How can a small helical protein hold on to a surface where charged side chains, which favor water, lie among greasy ones, which avoid it? That is the problem posed by this site on a helix-turn-helix protein from Paludibacterium.

The target sequence, possibly one domain of that protein: MGKAESFYPKICRAAALPLLRVMSGFQDRFRIEKAKLRLSAKDIARQVGVCQQTVYDWLAARQHPRMHHLSSLAALLNVSADYLLYGTHDSQRQQLLQDLSATLPQLSTYQITILLHAALEFRRRERQNP

The starting minibinder, 88 residues long: SEELREELEELIEDLKEAHREYLRAENEGDLERANSGYNDALVAADKIEDFLRDDAGLSPEEADEIAQKIVDAVNEIVAAEVAEEAAQ

A model of the two together, with the target as the first chain:
Amino acid sequence: MGKAESFYPKICRAAALPLLRVMSGFQDRFRIEKAKLRLSAKDIARQVGVCQQTVYDWLAARQHPRMHHLSSLAALLNVSADYLLYGTHDSQRQQLLQDLSATLPQLSTYQITILLHAALEFRRRERQNP
Amino acid sequence: SEELREELEELIEDLKEAHREYLRAENEGDLERANSGYNDALVAADKIEDFLRDDAGLSPEEADEIAQKIVDAVNEIVAAEVAEEAAQ
């Protein structure tokens, strides 16, 4: 069975680093899509119109592509710019929602009521203070 | 050729150094350095695969397989090095 992320190393050993990985989504998605299409950084640089080092700087999070390069990159990778920036399915959000959905039926009506009131208060504050 | 071998060895040393920095930062609890080292290690692995395809002429499948074996070997070597440093 091949790896979903292809050749990415198994470096992670601490719980704190997986948390940091979640916060660095653009680089991961870019690397995944690059691997799926079997493109080298040289291929990407040529087609997007940047130098090869710029592509590596994007992959290392030393630079972030400007909007017109992001659009070109998304088109090259056959994905949306929103996917590269935020994730195709808001995968982090969807996992959290799935975990919450699985957990709620195990709680008492009282516990669910408390959580609902807190969630409604957060939503109210968001609408008053966007 | 000798030039290709030397360039690959340099890329492998870059991977080793990034991985060392990652593990040392992780051991010290420095999350920002650990994240930077991890990203540098991933880019170093990207460079090895790109080199194998672009300069050494391997197929995408061969380059992927060989790069994965190199990364796995480096991970084991560096993990042992850093573990020994911590024990001293």

All structures and binding outcomes here are computed, not measured. Each trial alters the parent sequence, the best design so far, and its changes are carried forward only if it improves on that parent.

Could D64E, lengthening a helix 3 aspartate that grazes target Phe7, cost the binder some grip? No, the predicted grip tightens, and D64E joins the parent sequence. Glu64 forms a salt bridge with target Arg38, probably because the extra carbon brings its charge within reach. Binder Asn35 and Asn39 also gain hydrogen bonds to target Arg21.

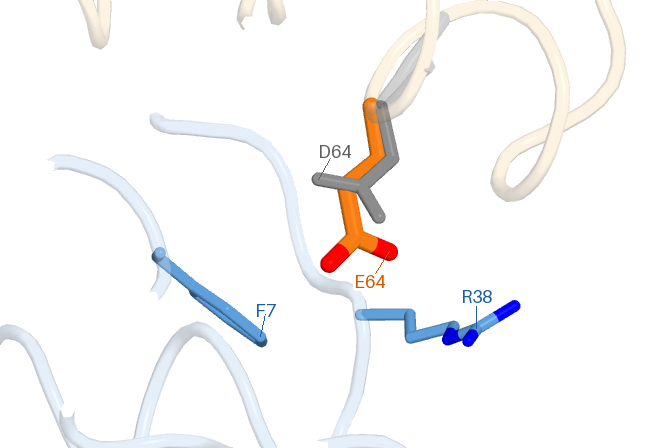
D64E, with the old side chain gray, the new one orange, and target Phe7 and Arg38 blue. Only one of the repeated predictions is pictured each time, with dashes for its possible hydrogen bonds; the text counts only contacts that most of the models share.

Are N35F, E61R and Q68M together bad news for binding? In helix 2, binder Asn35 touches target Leu17 and Leu20 and bonds to Arg21; in helix 3, Glu61 skims target Arg38, and Gln68 target Ser6 through Pro9. The prediction is very bad news. Phe35 lies against target Leu20, Met23, Ser24 and Ala61, Arg61 finds no lasting partner, and Met68 grazes target Ser6. Lost hydrogen bonds to target Arg21 may contribute, though no change is isolated.

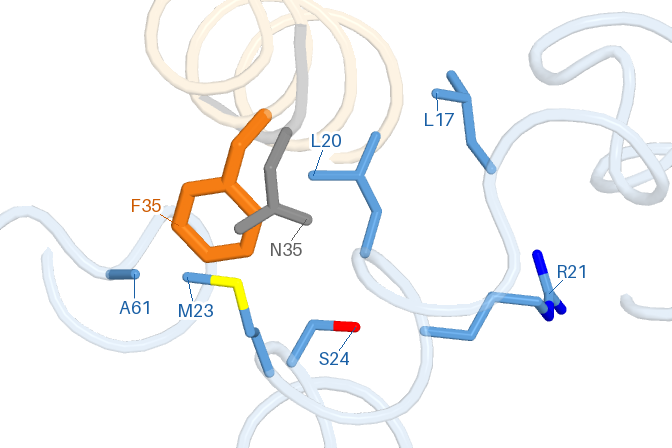
N35F among target Leu17, Leu20, Arg21, Met23, Ser24 and Ala61.

How does binding shift, if at all, with N75V? This helix 3 asparagine touches target Ile11 and hydrogen-bonds to the backbone of Lys10. Predicted binding shifts downward. Val75 makes no stable contact, plausibly because its side chain cannot hydrogen-bond.

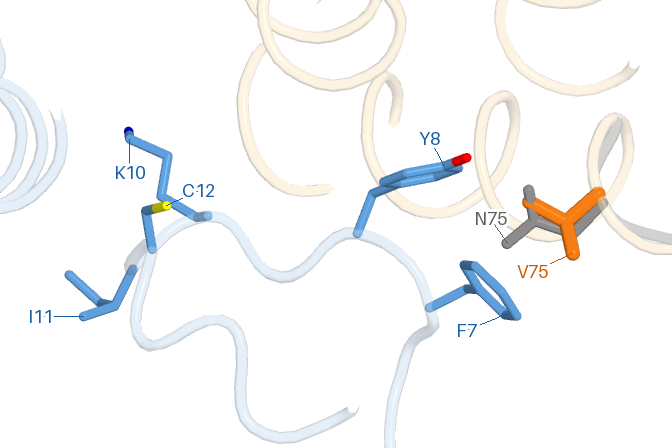
N75V beside target Lys10 and Ile11.

Could N27Y, Y38P and E61L loosen the binder's hold? Its Asn27, in helix 1, has no regular partner, Tyr38 in helix 2 rests on target Leu17 and Arg21, and Glu61 brushes target Arg38. Yes, the modelled hold loosens. The binder repositions, with Tyr27 still unengaged, Pro38 on target Arg21 and Leu61 on target Arg38. Proline may strain the helix, but its effect cannot be separated here.

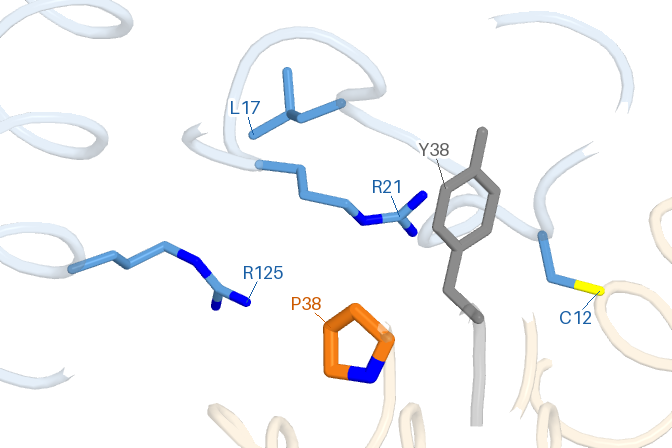
Y38P with target Cys12, Leu17 and Arg21.

Do H19S, Y22F and N39A spell bad news? In helix 1, binder His19 touches target Ile11, while Tyr22 meets target Cys12 and Leu17 and bonds to the Ala14 backbone. In helix 2, Asn39 bonds to target Arg21 and touches Ala60. Yes, predicted binding weakens. In a shifted pose, Ser19 only skims the target, Phe22 meets target Tyr8, and Ala39 keeps target Ala60. Removing hydrogen-bonding groups is a plausible cause.

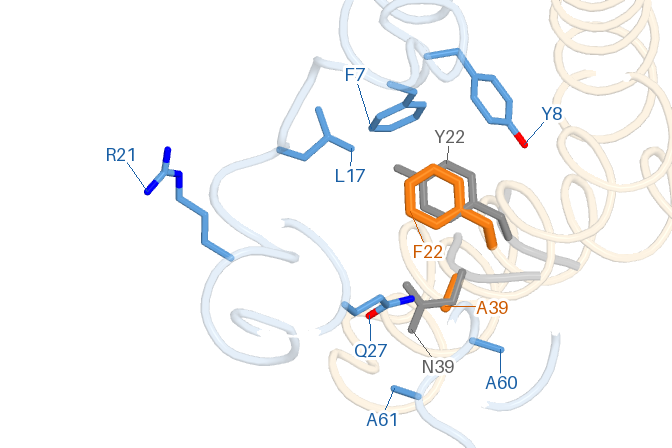
Y22F and N39A with target Tyr8, Leu17, Arg21 and Ala60.

Does binding move when Y38R replaces the ring lying on target Leu17 and Arg21? In the prediction, it hardly moves. The binder resettles, its Arg38 touching target Phe7 and forming a salt bridge with target Asp28. Packing lost elsewhere may offset that gain.

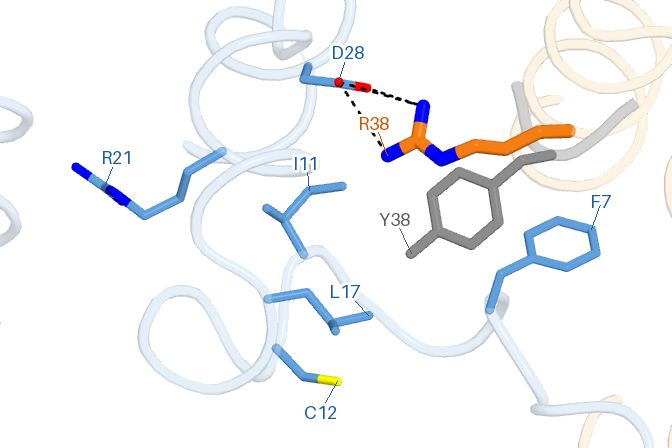
Y38R with target Phe7, Leu17, Arg21 and Asp28.

Could N35Q, extending the amide that meets target Leu17, Leu20 and Arg21, cost some grip? Yes, the computed grip slackens. Gln35 retains only target Leu20, suggesting that the longer side chain misplaces the amide for bonding to target Arg21.

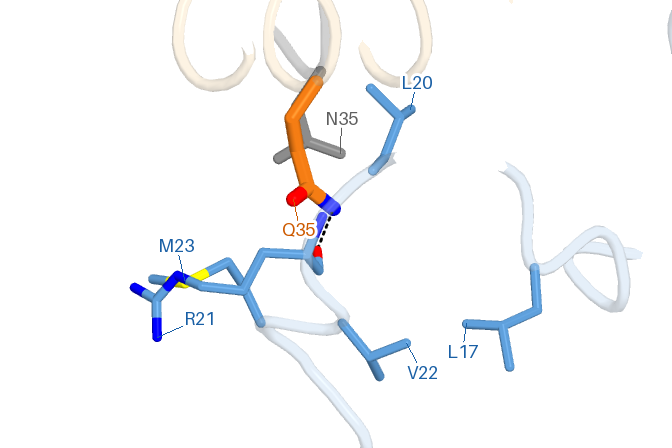
N35Q near target Leu17, Leu20 and Arg21.

Is Y38L, another replacement for the tyrosine on target Leu17 and Arg21, bad news? The predicted news is neither good nor bad. The pose changes, with Leu38 and binder His19 and Tyr22 all meeting target Tyr8. New packing seems roughly to balance what is lost.

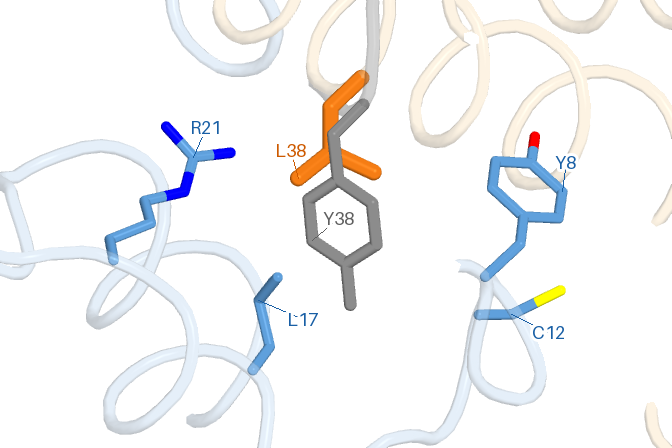
Y38L with target Tyr8, Leu17 and Arg21.

What happens to binding with N75E, at the asparagine that touches target Ile11 and bonds to the Lys10 backbone? It is predicted to fall. Glu75 keeps the packing but, like valine, loses the hydrogen bond, which points to that bond as asparagine's advantage.

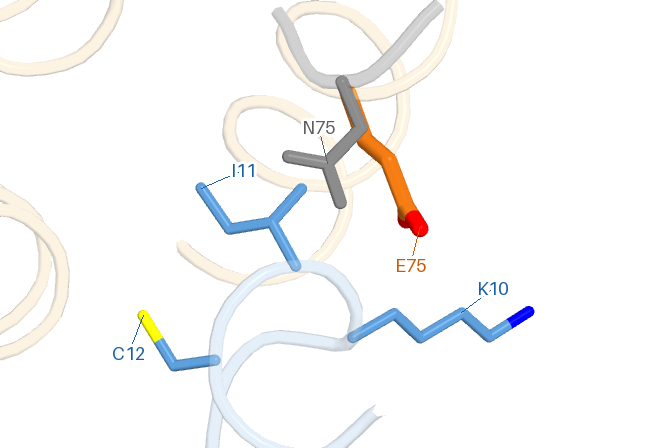
N75E beside target Lys10, Ile11 and Cys12.

Could D54E weaken the hold of helix 2, where the aspartate bonds to target Ser40 and touches Lys42? Yes, the modelled hold weakens. Glu54 keeps both partners but comes close to target Asp43, and binder Asp50 loses its salt bridge to target Lys34. Repulsion between like charges may be responsible.

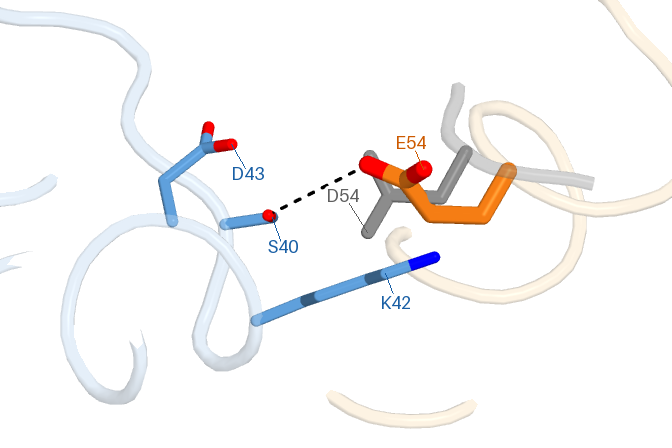
D54E with target Ser40, Lys42 and Asp43.

Is D72E, at a helix 3 aspartate that just reaches target Lys10, bad news? Yes, binding is expected to suffer. Glu72 has no persistent partner, and contacts fade at binder Tyr22, Glu26 and Asn35. The local contacts do not explain why.

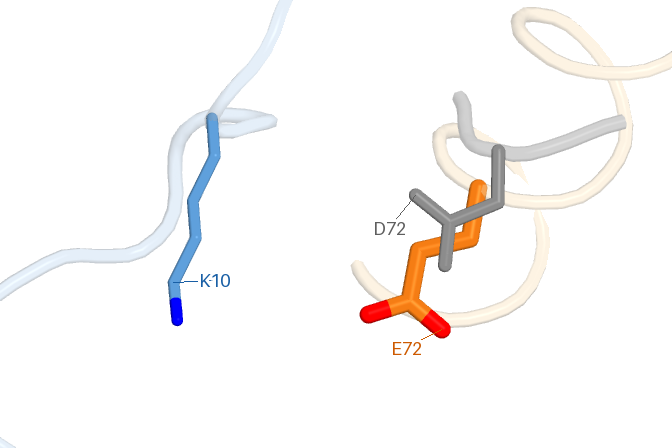
D72E with target Lys10.

How does binding respond to H19Y, E49R and D50G? Binder His19 touches target Ile11, and Glu49 in helix 2 bonds to target Tyr8. Neighboring Asp50 pairs with target Lys34, touches Ser40, and bonds to Tyr56 and the Ala41 backbone. Predicted binding drops steeply. No reliable arrangement of the complex emerges, so new contacts cannot be read. Glycine would erase the Asp50 network and could soften the helix, but any of these changes may contribute.

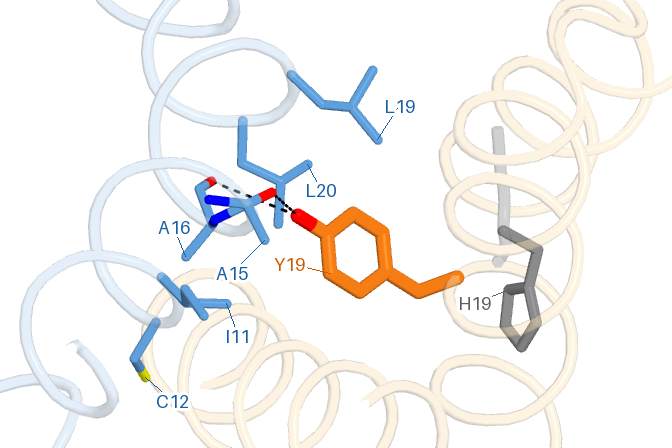
H19Y with target Ile11, Cys12, Ala15 and Ala16.

Could L31V, L42F and Q68M cost the binder grip? In helix 2, Leu31 touches target Ala16 and Leu42 nestles against target Tyr8, Ile11 and Arg31, while binder Gln68 skims target Ser6 through Pro9. Yes, the predicted grip loosens greatly. Val31 disengages, Phe42 keeps leucine's partners, and Met68 meets target Phe7 and Lys10. The binder shifts, perhaps to accommodate the ring, though the blame cannot be assigned.

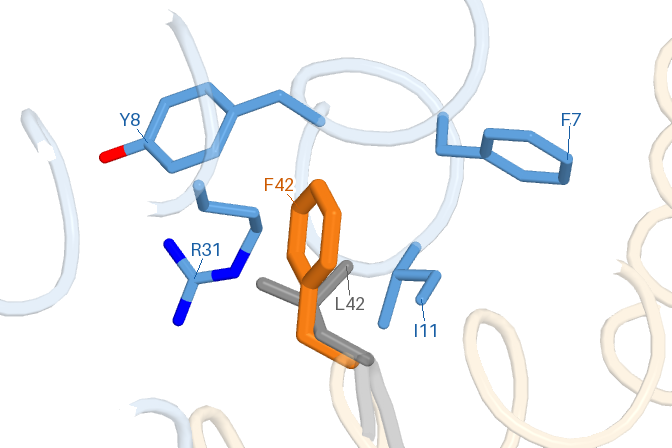
L42F among target Phe7, Tyr8, Ile11 and Arg31.

Are N35D, Y38R and D46E, all in helix 2, bad news? Binder Asn35 and Tyr38 both contact target Leu17 and Arg21, and Asp46 forms a salt bridge with target Arg31. No, the prediction is good news, and all three enter the parent sequence. In a new pose, Asp35 grazes target Val22, binder Arg38 pairs with target Asp28 and touches Cys12 and Val22, and Glu46 adds packing to the bridge with target Arg31. Since Y38R alone makes little difference, the gain probably needs at least one of its companions.

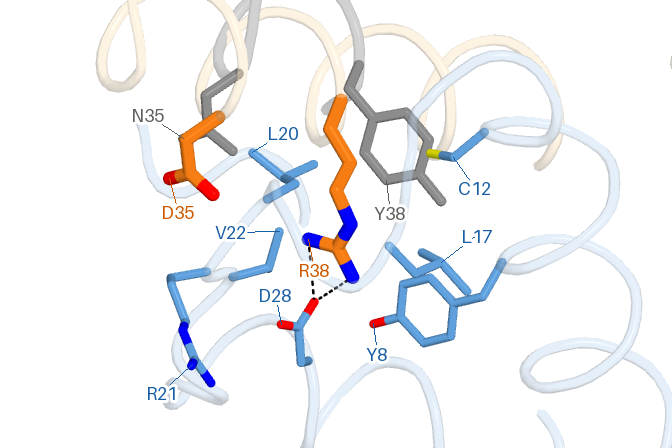
Y38R and N35D with target Cys12, Arg21, Val22 and Asp28.

Which way, if any, does binding shift with R53M? This helix 2 arginine pairs with target Asp43 and bonds to the backbone of target Arg38. Predicted binding shifts upward, and the parent sequence takes on R53M. Met53 rests against target Ser40, and binder Pro60 gains contact with target Arg38. Packing may be worth more here than polar bonds that compete with water, even though binder Asp54 now sits near the like charge of target Asp43.

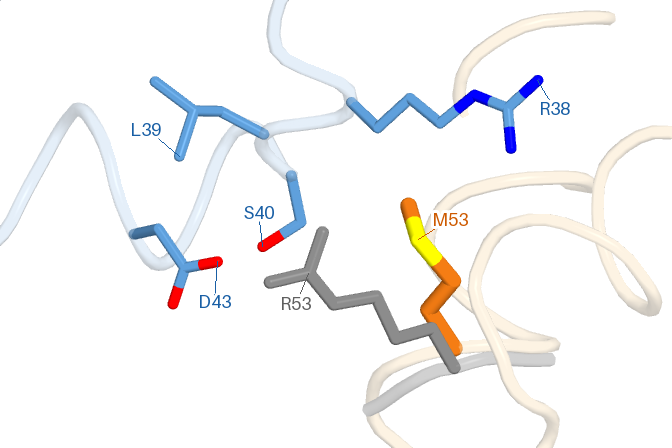
R53M beside target Arg38, Leu39, Ser40 and Asp43.

Could E46Q, neutralizing the glutamate paired with target Arg31, cost some grip? Yes, the computed grip loosens sharply. The binder moves, and Gln46 only brushes target Arg31, Lys34, Tyr56 and Leu59. Glutamine is nearly the same size as glutamate, so the missing charge is the likely cause.

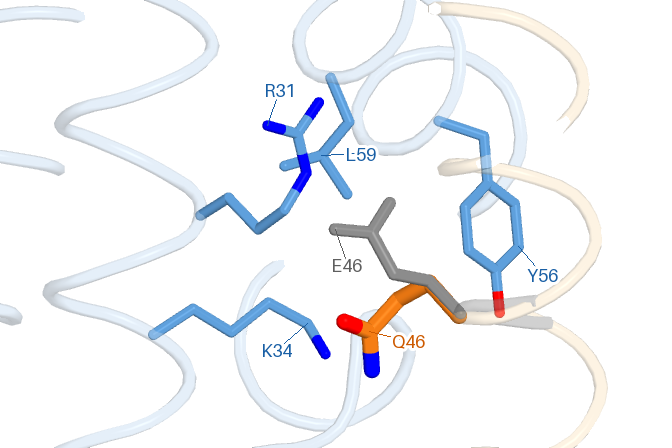
E46Q with target Arg31, Lys34, Tyr56 and Leu59.

Is L42I, reshaping the leucine against target Ile11 and Arg31, bad news? It is very bad news for predicted binding. Ile42 meets target Tyr8 and Arg31 but leaves Ile11, and binder Arg38 loses its bridge to target Asp28. Branching nearer the backbone may upset the fit.

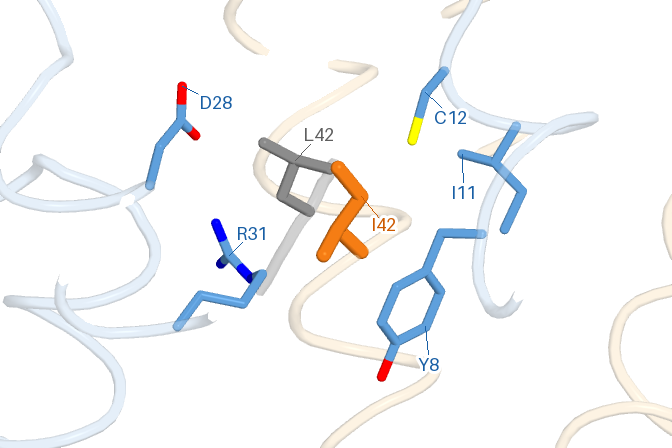
L42I among target Tyr8, Ile11, Asp28 and Arg31.

The best design carries N35D, Y38R, D46E, R53M and D64E, and is predicted to bind far better than the start, with a confidently modelled interface: SEELREELEELIEDLKEAHREYLRAENEGDLERADSGRNDALVAAEKIEDFLMDDAGLSPEEAEEIAQKIVDAVNEIVAAEVAEEAAQ

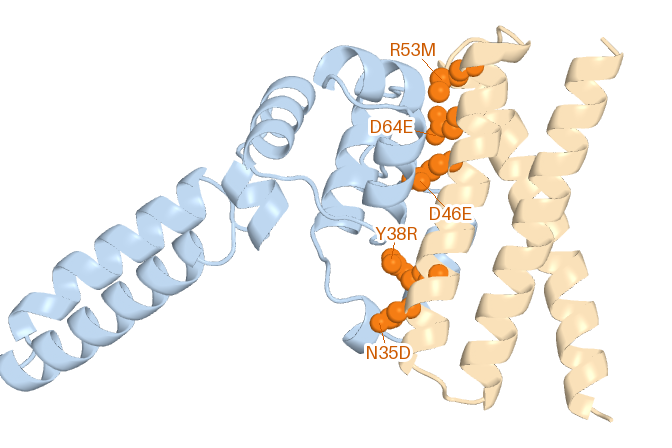
The final complex, with the target pale blue, the binder pale orange, and side chains that differ from the start as orange spheres.

The predictions favor a binder whose helix 2 offers acids of the right length to the target's positive charges: Glu46 for target Arg31, Asp50 for target Lys34, and Asp40, never varied, for target Arg62. Glu26 in helix 1 adds a bridge to target Arg21, and Glu61 and Glu64 in helix 3 pair with target Arg38. Among these charges, the models favor leucine at binder position 42 against target Ile11 and methionine at 53 against target Ser40, while the unchanged Val43 covers target Tyr56, Leu59 and Ala60. Binder position 38 is more tolerant, with arginine reaching target Asp28.

They disfavor neutralizing binder position 46, putting isoleucine at 42, and the tested combinations that place proline or glycine in helix 2. In the earlier pose, they also disfavor replacing binder Asn75 or lengthening Asn35, Asp54 or Asp72, so a side chain's reach seems to matter alongside its chemistry.